Mutating a nanobody against a bacterial acetyltransferase

The target was a bacterial acetyltransferase (GNAT) family protein: MITYRSEKEIDLEVFVDLYRRSTLGERRPVDDLSTMAAMLRHSDVLITAWDGDLLVGLARSLTDYAYVAYLADLAVDAAYQRRGIGRELVRLTRAALAPSCHPHPAGSPESQ

The starting nanobody, numbered sequentially along its chain, was: QVQLVESGGGLVQAGGSLRLSCAASGYISDILDMGWFRQAPGKEREGVAAMDIESGGPLYADSVKGRFTISRDKGKNTVYLQMDSLKPEDTATYYCAARLITDDGLTPSQWGQGTQVTVSS

All structures and effects here were computed predictions, not measurements.

What L59I did to predicted binding was leave it about as it was. In the binder's CDR2, leucine had rested against target Y70. Isoleucine kept that contact and also reached V68, with no clear benefit. The starting design remained the reference.

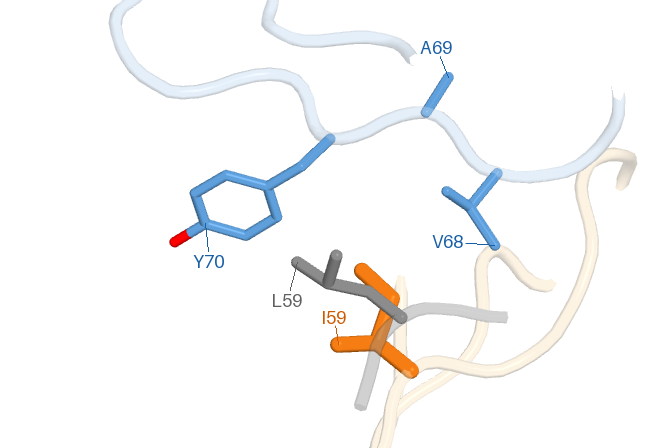
L59I near target V68, A69 and Y70, with the old side chain gray, the new one orange and target residues blue. Only one of the repeated predictions is pictured each time, with dashes for its possible hydrogen bonds; the text follows the consensus of the predictions, so the two can differ.

The D103Q mutant was predicted to bind worse and was dropped. In CDR3, D103 had lain against target R82 and formed a backbone hydrogen bond with G86. With glutamine, the binder could not be placed reliably. The negative charge may have mattered beside target R82 and R87.

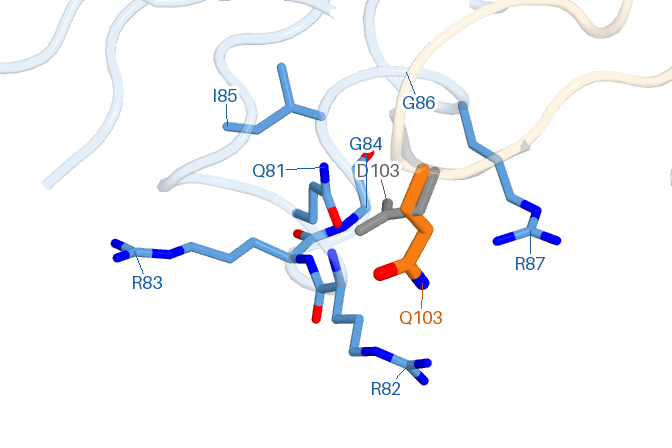
D103Q beside target residues Q81 through R87.

With S55F and G56F together in CDR2, the modelled interaction was essentially unaffected. Binder S55 and G56 had only grazed target P103. F55 did the same, while F56 settled against target V68, A69, L97 and C101, and binder L59 reached V68. The added hydrophobic contact brought no evident gain, and neither mutation was kept.

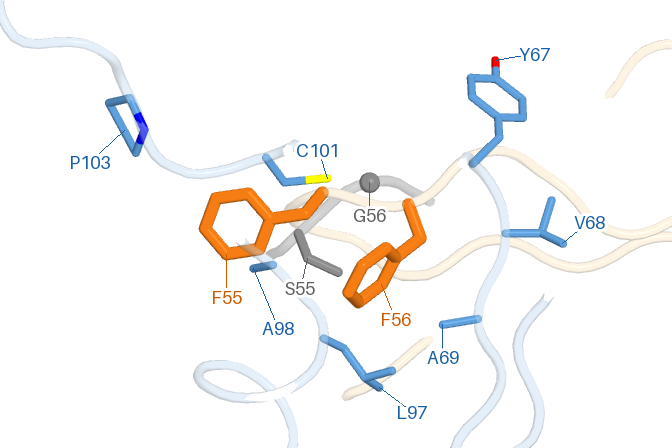
S55F and G56F with target V68, A69, L97, C101 and P103.

The I28T and G57K pair seemed to help predicted binding. Position 28, in CDR1, had no stable contact before or after. In CDR2, G57 had brushed target Y67, A69 and P103, whereas lysine lay along A69, L97 and C101 and hydrogen-bonded to the L97 backbone. The pose shifted, and binder L106 lost target L71. Lysine's long aliphatic stem plausibly suited this patch, but neither mutation was tested alone. This mutant became the reference.

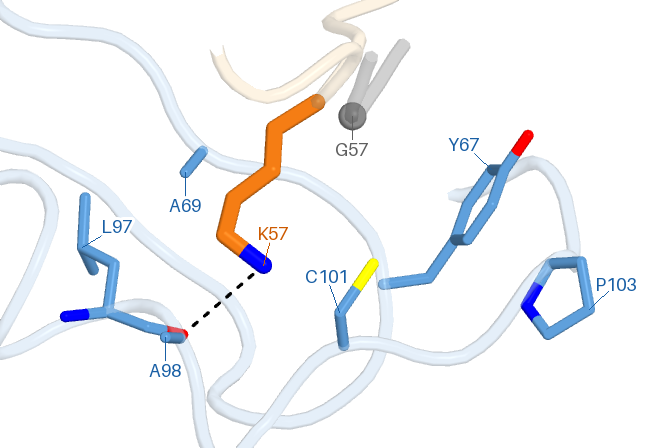
G57K with target Y67, A69, L97, C101 and P103.

L32V with L106F rendered the binder less potent in the prediction. In CDR1, L32 had leaned on target L71, which the shorter valine hardly reached. In CDR3, F106 extended leucine's contact with target L74 to L71, D73 and V90, and binder I101 gained L74. However, binder K57 and R99 lost their hydrogen bonds to target L97 and Y70, respectively. Either mutation might have disturbed the fit, and both were dropped.

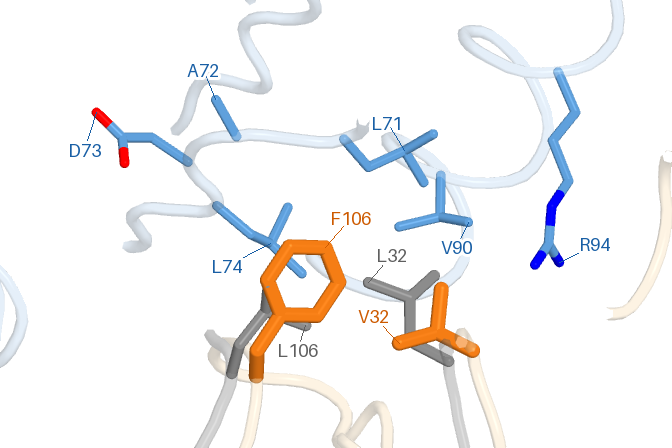
L32V and L106F among target L71, D73, L74, V90 and R94.

Predicted binding after L59V and R99K was far worse than that of the reference, and no dependable pose emerged. Binder L59 had touched target Y70 and P109. R99, in CDR3, had lain against Y70 and hydrogen-bonded to it and to the L71 backbone. Lysine kept the charge but lacked arginine's flat, branched hydrogen-bonding group, a possible cause that could not be separated from the smaller valine. Neither was retained.

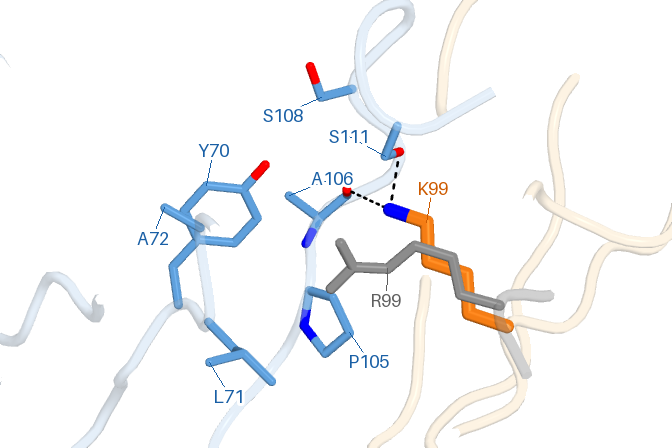
R99K near target Y70, L71 and A72.

What L106G did to computed binding was weaken it greatly, so leucine stayed. The mutant had no credible placement. Glycine removed the side chain that had covered target L74 and probably loosened CDR3 as well.

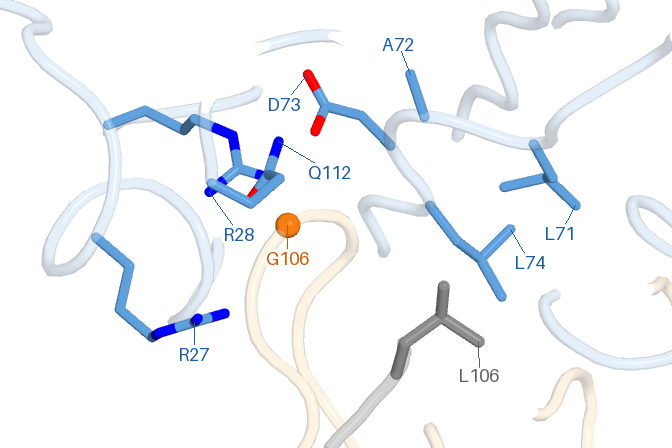
L106G laid onto the earlier design's pose, near target L71, D73 and L74.

The mutant carrying D30Y and G105T was expected to bind far worse and was set aside, its pose uncertain. Tyrosine could not reproduce the salt bridge from CDR1's D30 to target R87. Threonine added bulk in CDR3 where G105 had skimmed target L74. Either could have been responsible.

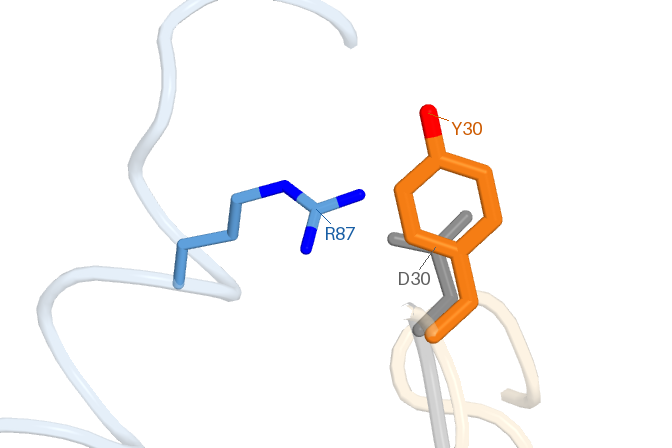
D30Y laid onto the earlier design's pose, beside target R87.

Under G105S alone, the modelled interaction was strongly disfavoured, with no trustworthy pose, and glycine was retained. Its faint contact with target L74 did not explain so large a loss. The loop may have needed a backbone shape or close approach that only glycine allowed, which would also account for the mutant containing G105T.

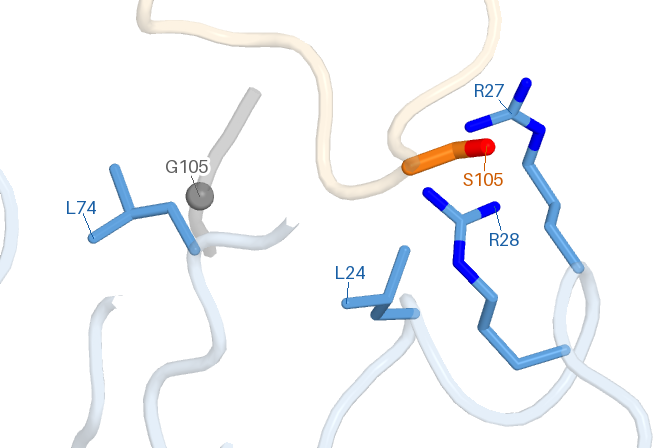
G105S laid onto the earlier design's pose, near target L24, R27, R28 and L74.

D52N with I101Y seemed to hurt predicted binding badly, leaving the complex ill-defined. In CDR2, D52 had formed a salt bridge with target R94, and in CDR3, I101 had nestled against the helical residues R87 and V90. Asparagine removed the charge, and tyrosine may have crowded the helix. Their effects could not be separated, and both were discarded.

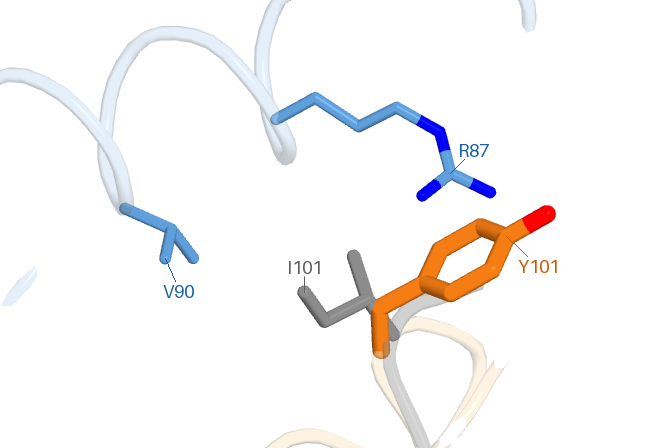
I101Y laid onto the earlier design's pose, beside target R87 and V90.

D33P rendered the binder far less potent in the model and was not kept. This CDR1 aspartate had only grazed target Y70, so its contacts did little to explain why the mutant lacked a reliable pose. Proline may have distorted the backbone next to binder L32.

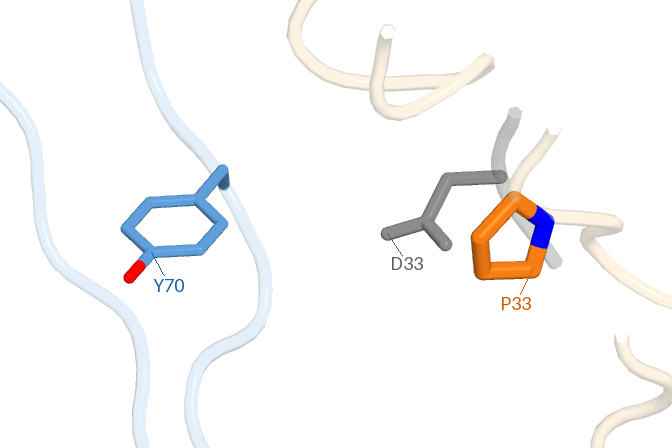
D33P near target Y70.

Computed binding after L59H and L106P fell far below that of the reference, without a convincing placement. Histidine put a polar ring where binder L59 had met target Y70 and P109. Proline constrained CDR3 and shortened the side chain facing target L74. Both were plausible causes, and neither went forward.

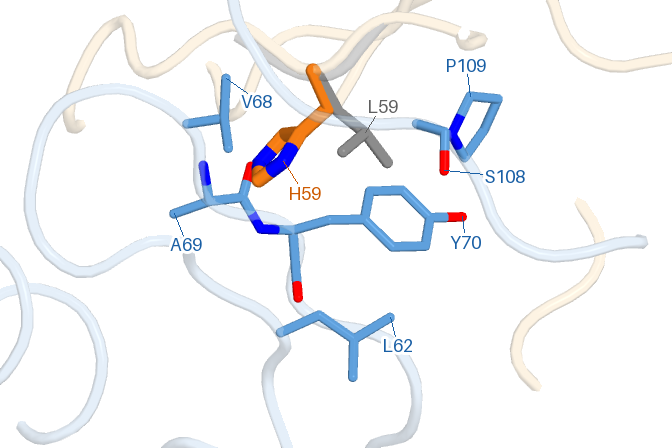
L59H laid onto the earlier design's pose, near target V68, Y70 and P109.

What P108Q did to predicted binding was weaken it sharply, so proline stayed. Binder P108 had rested on target R27, and the mutant could not be positioned with confidence. Besides providing that contact, the rigid ring may have held CDR3 in shape.

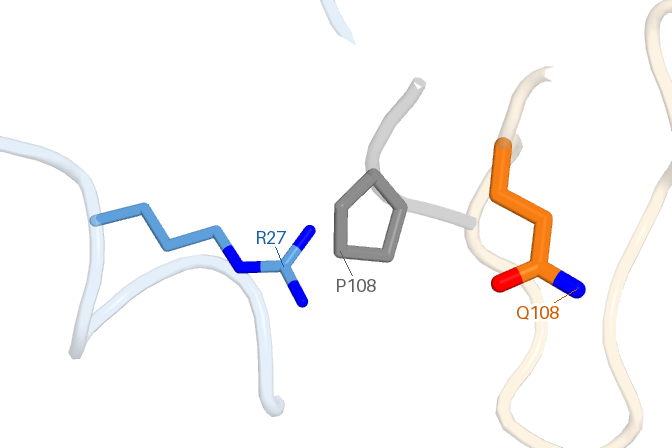
P108Q beside target R27.

The L106W mutant was predicted to bind far worse and was dropped. The binder's leucine had sat against target L74, while tryptophan gave no secure pose. Since both shrinking and enlarging this side chain fared poorly, the site appeared to need a particular size and shape as well as hydrophobicity.

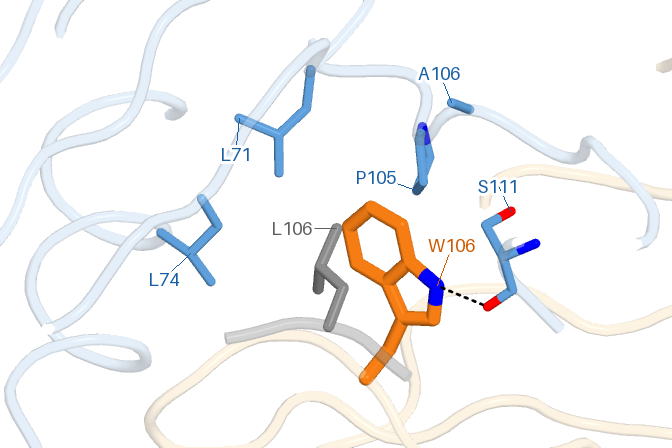
L106W near target L71 and L74.

With L59F and D104H, the predicted interaction was heavily disfavoured and the pose doubtful. Phenylalanine may have been too bulky for binder L59's place by target Y70 and P109. In CDR3, histidine replaced the small, acidic D104 that had lain against target Q81. The loss could not be assigned to either, and the reference was unchanged.

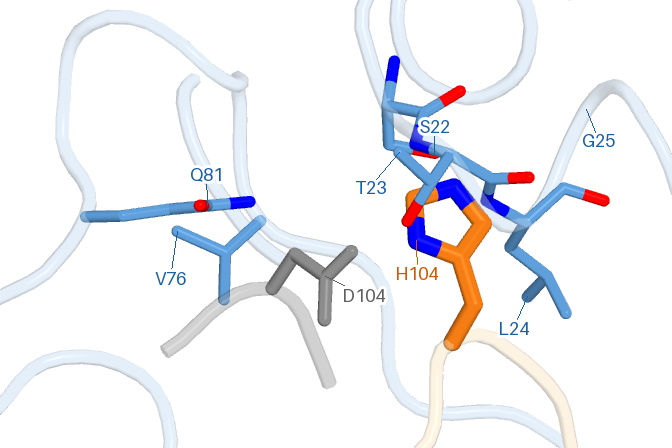
D104H laid onto the earlier design's pose, near target L24, V76 and Q81.

L59I, now on the reference carrying I28T and G57K, seemed to help computed binding. Isoleucine kept target Y70 but gave up P109, and binder K57 lost its hydrogen bond to the target L97 backbone. These contacts did not explain the gain. Because the same mutation had been neutral earlier, its value may have depended on the shifted pose. This mutant became the reference.

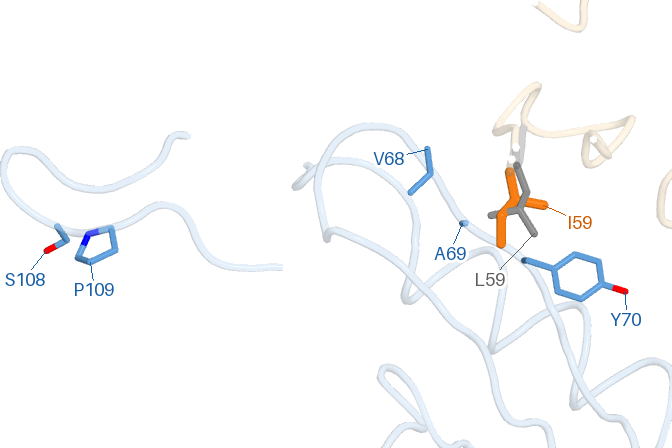
L59I with target V68, Y70 and P109.

S55T rendered the binder more potent in the prediction. The CDR2 serine had made no lasting contact, whereas threonine pressed against target R94, already the partner of binder D52 and E54. Its added methyl group may have fitted against the arginine's stem, a contact the earlier phenylalanine had not made. The mutant became the reference.

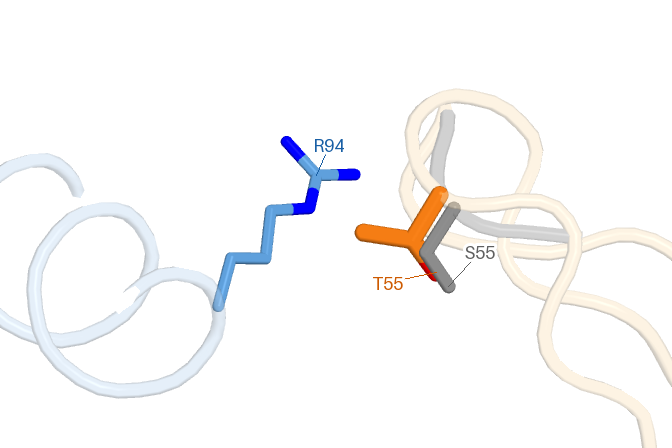
S55T beside target R94.

Predicted binding after R99N was far worse than that of the reference, with no reliable pose, so arginine stayed. Binder R99 had lain on target Y70 and hydrogen-bonded to the L71 backbone. Short, neutral asparagine probably could not do both. Alongside the mutant containing R99K, this suggested a need for arginine's reach and shape.

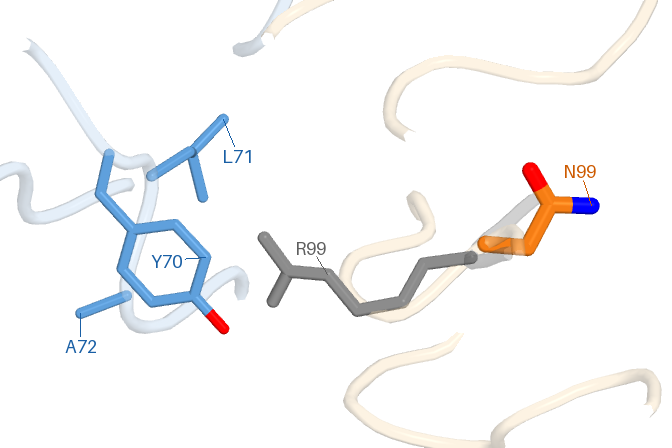
R99N laid onto the earlier design's pose, near target Y70, L71 and A72.

The best design carried I28T, S55T, G57K and L59I. It had a confidently modelled interface and was predicted to bind far better than the start: QVQLVESGGGLVQAGGSLRLSCAASGYTSDILDMGWFRQAPGKEREGVAAMDIETGKPIYADSVKGRFTISRDKGKNTVYLQMDSLKPEDTATYYCAARLITDDGLTPSQWGQGTQVTVSS

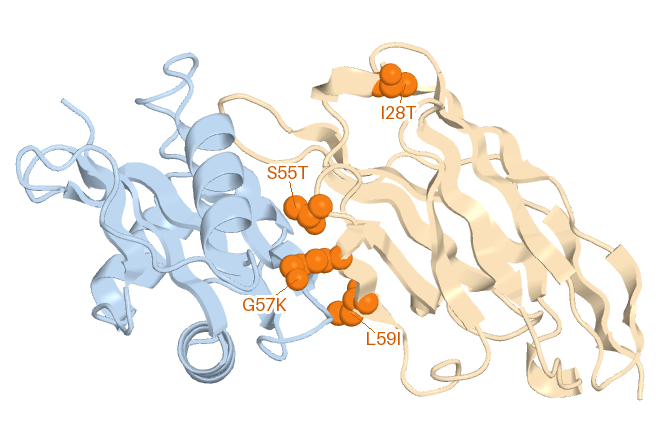
The whole final complex, with the target pale blue, the binder pale orange and side chains differing from the start as orange spheres.

Overall, the predictions favoured acidic binder residues facing the target's helical arginines: D30 and D103 at R87, and D52 at R94, with E54 and the small T55 alongside. On the target's strands they favoured the binder's R99 against Y70 and the L71 backbone, and medium aliphatic side chains, namely L32 at L71, I59 at Y70 and L106 at L74. The binder's I101 covered target R87 and V90, its D104 met Q81 and R82, and its long K57 lay across A69 and L97. Support for binder positions 30, 32, 52, 57, 101 and 104 came only from contacts and paired mutations.

The predictions disfavoured neutralising binder D103, replacing R99, G105 or P108, shrinking or enlarging L106, and putting proline at 33. Every tested change to CDR3 fared worse and added aromatic bulk never helped, whereas every improved mutant carried a change in CDR2.